# Side-chain changes in a nanobody designed against TusB

The target was the sulfurtransferase complex subunit TusB from Oceanospirillales: MTTLHLILASSASGIAALPELTAPGDAILLASDGCYLFPEIPDSVPCYVLSQDAAVRGLSYPQDVRLIQDEEWLNLTLSFDNQVSWL

The starting binder was a 125-residue nanobody: QVQLVESGGGSVQAGGSLRLSCAASGSVSSIKTMGWFRQAPGKEREGVAALEVAIDMPYYADSVKGRFTVSLDNAKNTVYLQMNSLKPEDTALYYCAAALRVWRYPLEAENYDYWGQGTQVTVSA

In silico complex, binder last:
Amino acid sequence: MTTLHLILASSASGIAALPELTAPGDAILLASDGCYLFPEIPDSVPCYVLSQDAAVRGLSYPQDVRLIQDEEWLNLTLSFDNQVSWL
Amino acid sequence: QVQLVESGGGSVQAGGSLRLSCAASGSVSSIKTMGWFRQAPGKEREGVAALEVAIDMPYYADSVKGRFTVSLDNAKNTVYLQMNSLKPEDTALYYCAAALRVWRYPLEAENYDYWGQGTQVTVSA
């Protein structure tokens, strides 16, 4: 069972449990103000970022972070068994 | 179970091109990542290119960027490696590999679950 963790929270306290709830095969997607929380993300799983949300916030990321567009977001979501949103 | 069969290897002069194919069969819907690896005599196996299937996202080793292109034909369950501007240092046995998960580092061989038998590419000066 694989989960895509959609990070929408505006502060680190909103994702304090993320490391404990992330399993092998999961992935993280940063969107909206969640784009600011990259430093808080477990480094054991793939990390995706919505490109538009990062661009409007002036954010950039290491090369191993995957910047994606809306079409890719849909396909990514469908490739996981579950999605969990962190507000 | 996934089975992978490579084809398209051969001999070519420097500056030439080859296209490798990797046909996947079996439980192909479970494949999340397709990878291409190579091993030259006396060297460690190294990642060359990978494709994240769900979002059609490619990855390339620095040594092949701009020269190699990975692509997928979903209808045929076949991944391709188009190799242009080939150099003698590209001479190696090329392997196709498949992973059942999306990994942080898609060019790491230990992350792949299924492997083909390899196809030889020889580039002469």

Residues are numbered sequentially along each chain, not by an antibody scheme. Every structure and every effect on binding described here came from computation rather than experiment.

The starting design met the target through two loops. Its CDR2 lay against the target's strand residues Y48 and R66 and helix residues E72, N75 and L76. Its CDR3 reached the target's loops at P24, G25, D43, V45, P46 and D64, and also touched R66.

## 1. Positions 59 and 101

The first variant combined Y to M at position 59 with R to Y at position 101. Predicted binding improved.

In CDR2, methionine stayed against the target's R66 but lost tyrosine's hydrogen bond to it. In CDR3, Y101 kept arginine's contacts with the target's P24 and G25 and added T2. A flat ring may suit this uncharged patch, although neither mutation can be credited separately. Both were carried forward as the running best.

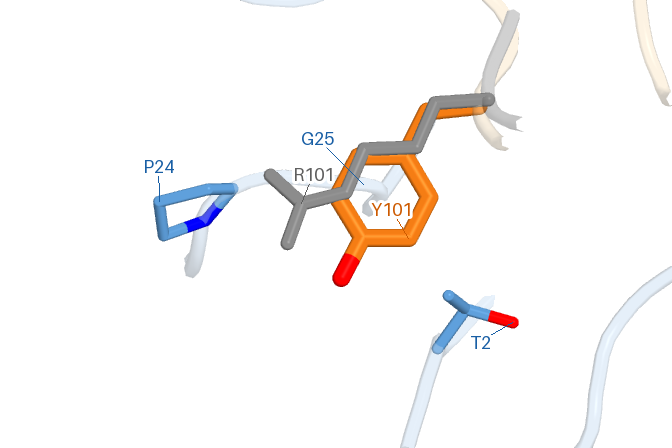
R to Y at position 101 near the target's T2, P24 and G25, with the old side chain gray, the new one orange and target residues blue. Each close-up shows one of several predicted models, with close polar atoms joined by dashes; the text follows the consensus of the predictions, so the two can differ.

## 2. Position 104

With R to K at position 104, the model predicted much looser binding.

This CDR3 arginine had formed salt bridges with the target's D43 and D64 and hydrogen bonds to the backbone of P42, D43 and V45. Lysine kept the D43 bridge but lost D64, turning toward F38 and I41. Elsewhere, the binder's I55 and Y101 lost contacts. Lysine's smaller charged group may have been unable to sustain arginine's network in this setting. The running best stood.

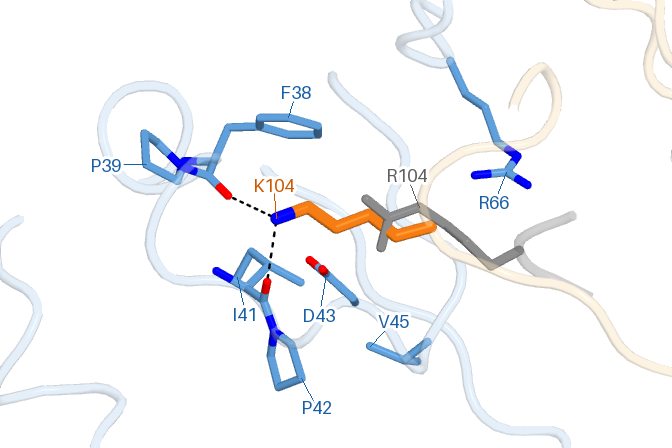
R to K at position 104, with the target's F38, I41, D43, V45 and R66.

## 3. Positions 104 and 105

Here R to K at position 104 was paired with Y to F at position 105. Computed binding was enhanced.

This time lysine bridged to the target's D64, hydrogen-bonded to the backbone of D43 and lay against V45. F105 still rested on D64, but lacked the hydroxyl that had bonded to D43. Only that hydroxyl separated this variant from the previous one, so removing it may have let lysine settle differently. The effect of a mutation can depend on its neighbor. Both mutations entered the running best.

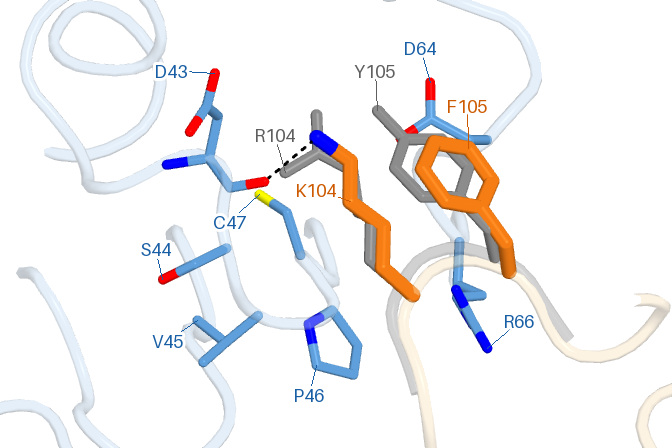
R to K at position 104 and Y to F at position 105, with the target's D43, V45, D64 and R66.

## 4. Positions 54 and 55

The variant with A to F at position 54 and I to L at position 55 was predicted to bind far less strongly than the running best.

Both positions lie in CDR2. A54 had only grazed the target's N75 and S79, and phenylalanine made firmer contact with S79. However, where I55 had spanned the target's Y48, E72, N75 and L76, leucine retained only Y48. The binder shifted and lost CDR3 contacts too. The added bulk, leucine's different branching, or both may have spoiled the fit against the helix. Neither was kept.

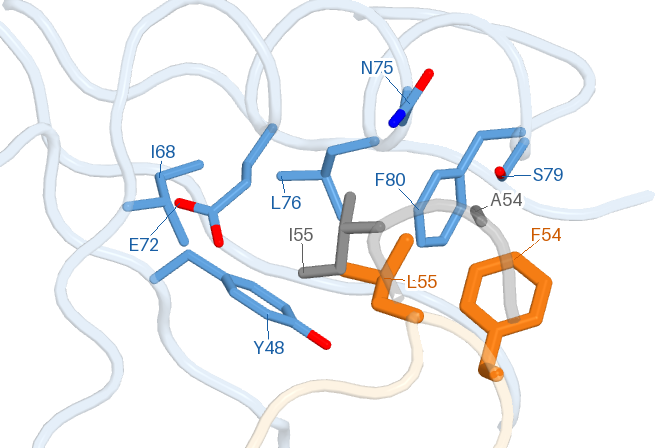
A to F at position 54 and I to L at position 55, with the target's Y48, E72, N75, L76 and S79.

## 5. Positions 54 and 104

After A to F at position 54 together with K to R at position 104, predicted binding was reduced.

F54 again touched the target's S79. Arginine preserved lysine's salt bridge to the target's D64 and its backbone hydrogen bonds, but lost contact with V45. These modest differences do not show which mutation was responsible. The running best was retained.

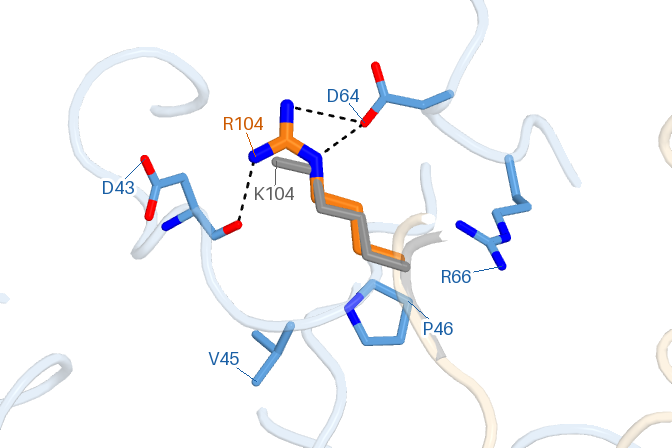
K to R at position 104, with the target's D43, V45, P46, D64 and R66.

## 6. Positions 104 and 105

Introducing K to R at position 104 and F to H at position 105 gave looser binding in the model.

Arginine bridged to both D43 and D64 of the target and added bonds to the nearby backbone. Histidine stayed against D64 and hydrogen-bonded to D43, as tyrosine once had. The richer contacts do not explain the decline. One possibility is that the new polar bonds did not repay the cost of stripping water from these groups. Both mutations were dropped.

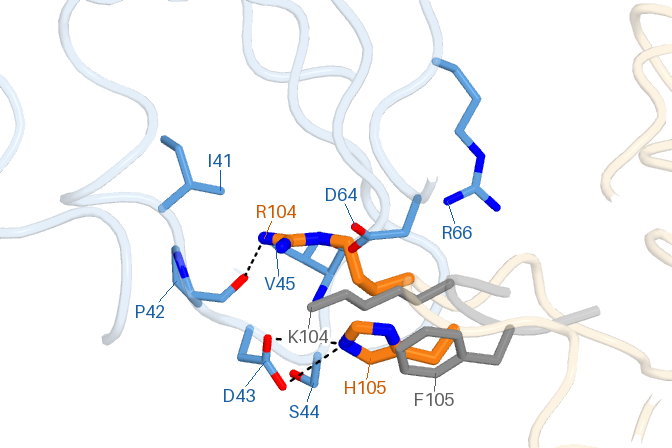
K to R at position 104 and F to H at position 105, with the target's P42, D43, S44, V45 and D64.

## 7. Position 54

Next came A to G at position 54. It greatly diminished predicted binding.

Alanine had hardly touched the target, and glycine made no lasting contact. Yet the binder moved: its E52 and I55 lost their packing against the target's Y48, while its M57 moved onto Y48 and the helix. Glycine allows more backbone conformations, so alanine may have helped hold CDR2 in shape. A54 was retained.

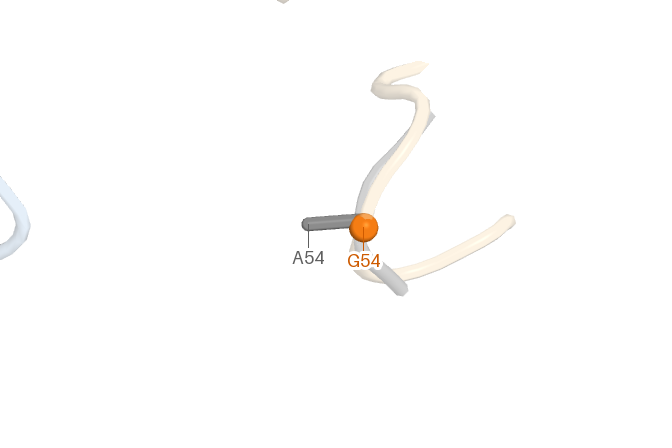
A to G at position 54, with the old binder laid onto the new pose and no target residue close enough to be drawn.

## 8. Position 59

The variant with M to H at position 59 was computed to bind more strongly than the running best.

By this stage M59 no longer made steady contact with the target. Histidine lay against the target's R66, and the binder's E52 and W103 gained packing with R66 and P24, respectively. A compact ring may offer arginine's flat guanidinium group a steadier partner than flexible methionine does. H59 joined the running best.

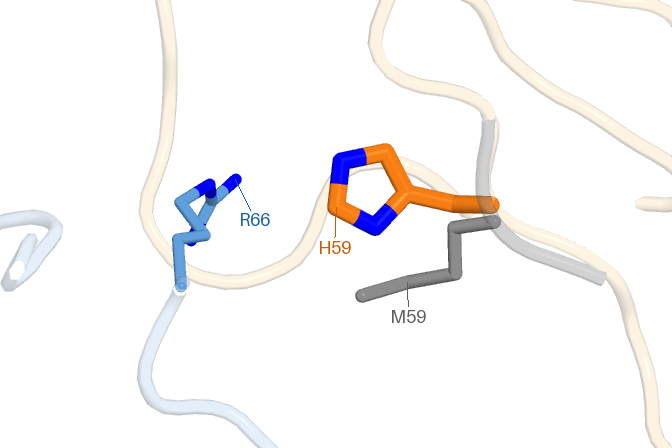
M to H at position 59, with the target's R66.

## 9. Positions 101 and 102

Following Y to N at position 101 and V to N at position 102, modelled binding weakened.

N101 lost tyrosine's contacts with the target's T2 and G25, while N102 remained against P46 as valine had. The binder shifted, and its E52 and I55 lost packing against the target's Y48. Small polar amides probably covered this uncharged surface less well, though their effects could not be separated. Neither was adopted.

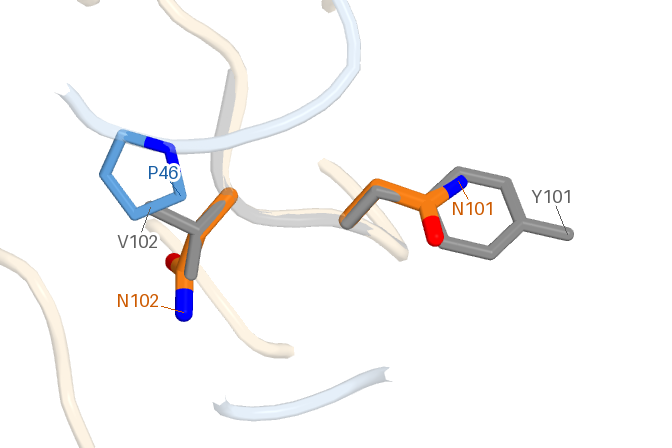
Y to N at position 101 and V to N at position 102, with the target's P46 and the old binder laid onto the new pose.

## 10. Positions 59 and 104

With H to W at position 59 and K to W at position 104, looser binding was predicted.

W59 kept contact with the target's R66 and extended to D64. W104 reached the target's F38 and C47 and hydrogen-bonded to D64, but lysine's salt bridge and its bond to the D43 backbone disappeared. The extra aromatic surface may not have compensated for losing a positive charge beside acidic residues, although W59 could also have contributed. The running best stood.

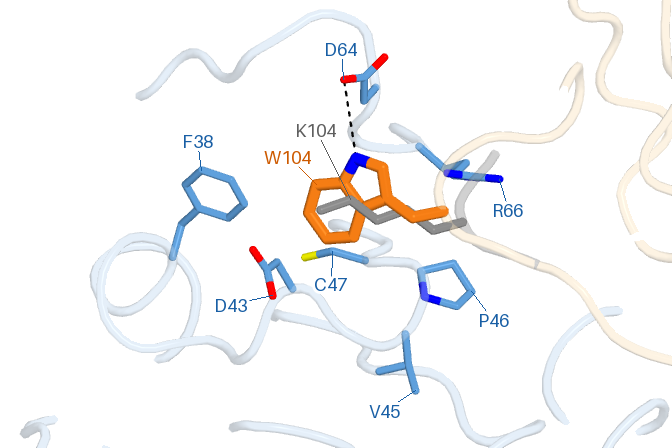
K to W at position 104, with the target's F38, D43, V45, C47 and D64.

## 11. Position 52

Here the mutation was E to R at position 52. Predicted binding fell sharply.

This CDR2 glutamate had hydrogen-bonded to the target's Y48 and formed a salt bridge with R66. With arginine, the binder could no longer be placed reliably, so no new contacts could be assigned. The likely cause was that a favorable charge pair had become two positive charges facing each other. E52 was kept.

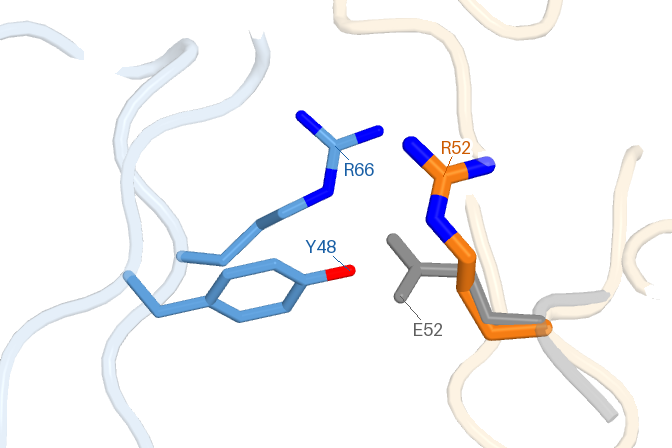
E to R at position 52, with the variant laid onto the earlier design's pose beside the target's Y48 and R66.

## 12. Positions 101 and 103

The variant with Y to W at position 101 and W to Y at position 103 was expected to bind about as strongly as the running best.

W101 kept the target's G25 and traded T2 for P24. Y103 lost tryptophan's contact with P24 but preserved the backbone hydrogen bond to the target's R66. One ring thus appeared to take over P24 from the other. The running best did not change.

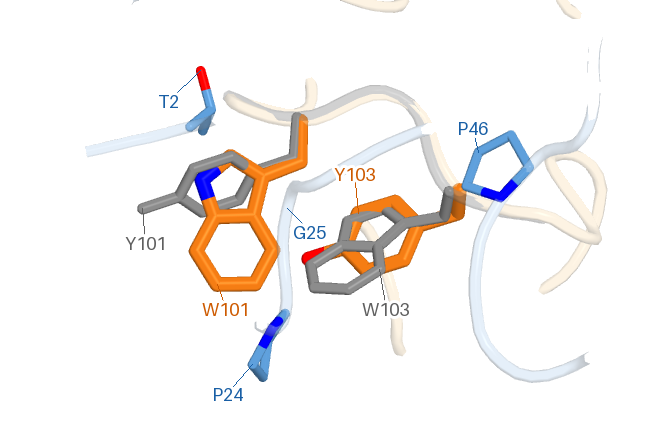
Y to W at position 101 and W to Y at position 103, with the target's T2, P24, G25 and P46.

## 13. Positions 57 and 102

After M to S at position 57 and V to P at position 102, computed binding was greatly reduced.

In CDR2, short serine lost methionine's contact with the target's R66. Proline kept valine's contact with the target's P46 and added G25 and F80, but the binder's E52, I55 and W103 each lost packing. Uncovering R66, constraining the CDR3 backbone, or both could account for the result. Both mutations were discarded.

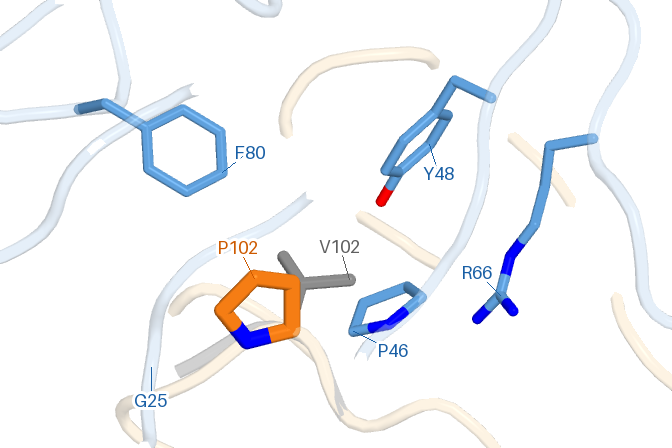
V to P at position 102, with the target's G25, P46 and F80.

## 14. Positions 32 and 101

Introducing K to R at position 32 and Y to F at position 101 left predicted binding roughly steady.

In CDR1, K32 had only brushed the target's S79, whereas arginine hydrogen-bonded to its backbone. F101 touched the target's T2 and G25 just as tyrosine had, suggesting that the ring mattered more than its hydroxyl. The new bond at the edge of the site brought no evident gain, and neither mutation was carried forward.

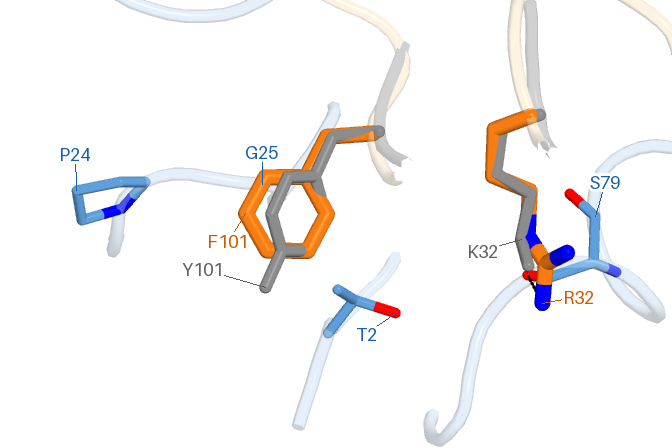
K to R at position 32 and Y to F at position 101, with the target's T2, P24, G25 and S79.

## 15. Position 57

Next was M to Y at position 57. Modelled binding was largely unaffected.

Tyrosine preserved methionine's contact with the target's R66, reached I68 and hydrogen-bonded to the backbone of L67. Meanwhile, the binder's E52 lost its packing against R66, which may have offset these additions. The position evidently had room for a ring, but the running best kept M57.

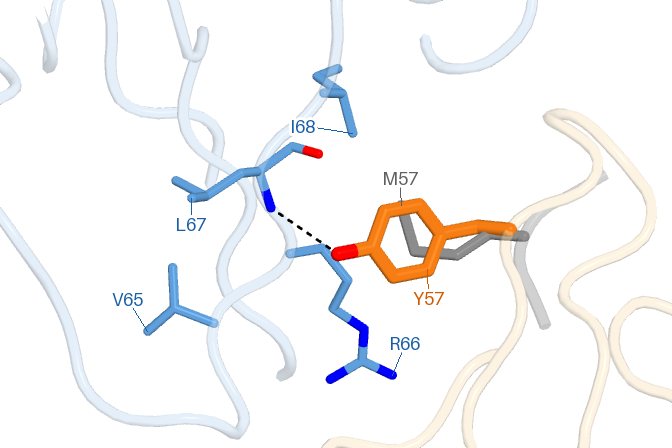
M to Y at position 57, with the target's R66, L67 and I68.

## 16. Positions 52 and 104

The variant with E to Q at position 52 and K to F at position 104 was predicted to bind far less strongly than the running best.

No dependable binding arrangement emerged. Glutamine resembles glutamate in shape but cannot form its salt bridge with the target's R66, and phenylalanine cannot replace lysine's bridge to the target's D64. Removing both charges plausibly left the binder unanchored, though the share due to each was unknown. Neither mutation was kept.

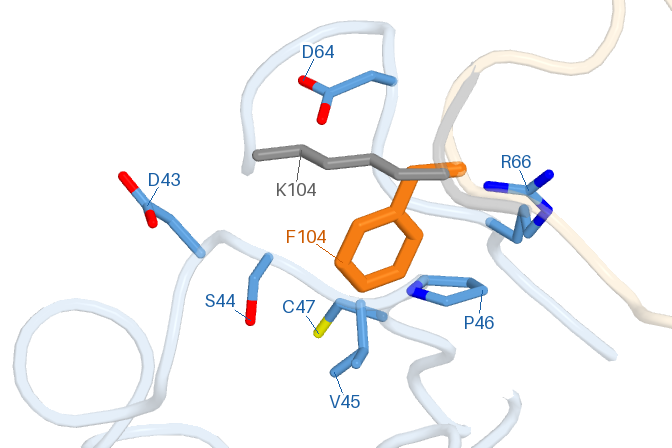
K to F at position 104, with the variant laid onto the earlier design's pose beside the target's D43, V45, P46, D64 and R66.

## 17. Positions 52 and 101

With E to R at position 52 and Y to T at position 101, predicted binding was much reduced.

Again the binder's placement was uncertain. Threonine removed the ring that had covered the target's T2 and G25, but R52 alone had already caused a comparable loss, so little could be learned about T101. The running best was unchanged.

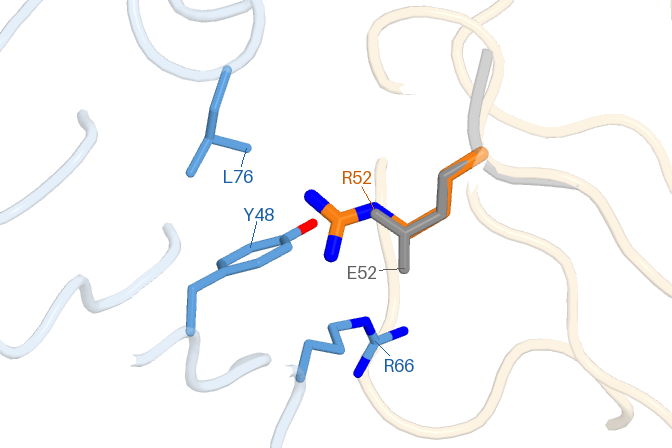
E to R at position 52, with the variant laid onto the earlier design's pose beside the target's Y48, R66 and L76.

## The final design

The best design overall was variant 8: QVQLVESGGGSVQAGGSLRLSCAASGSVSSIKTMGWFRQAPGKEREGVAALEVAIDMPHYADSVKGRFTVSLDNAKNTVYLQMNSLKPEDTALYYCAAALYVWKFPLEAENYDYWGQGTQVTVSA

It differed from the start by Y to H at position 59, R to Y at position 101, R to K at position 104 and Y to F at position 105. Its predicted binding was far better than the starting design's, and its interface was modelled with confidence.

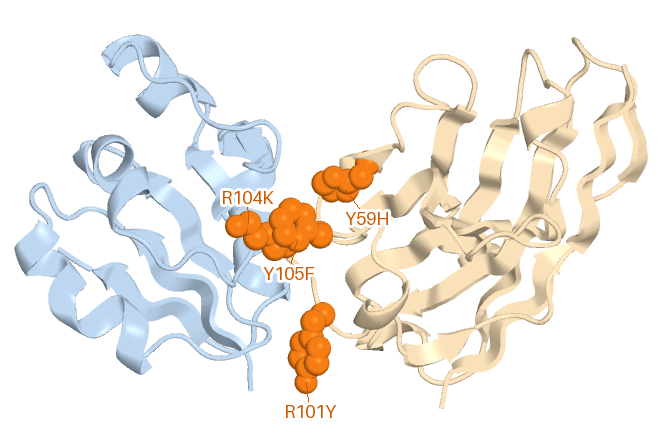
The whole final complex, with the target pale blue, the binder pale orange and the side chains that differ from the start as orange spheres.

## What this target wants from a binder

The predictions favor an interface organized around the target's R66. In CDR2, they favor glutamate at position 52 to pair with R66 and bond to Y48, flanked by histidine at 59 and a sizable side chain at 57, either methionine or tyrosine. Toward the target's helix, they favor keeping alanine at 54 and isoleucine at 55.

In CDR3, the predictions favor an aromatic ring at 101 over the target's T2, P24 and G25, valine at 102 against its P46, and an aromatic residue at 103. The backbone at 103 and 104 hydrogen-bonds to the target's R66. Beside the target's D43 and D64, the favored pairing is lysine at 104 with phenylalanine at 105.

The clearest things to avoid are arginine at 52, glycine at 54, and lysine at 104 next to tyrosine at 105. With less certainty, since these mutations came in pairs, the predictions also disfavor neutralizing 52 or 104, enlarging 54, shortening 57 or 101, and placing asparagine or proline at 102. Extra contacts alone were no guarantee of better predicted binding.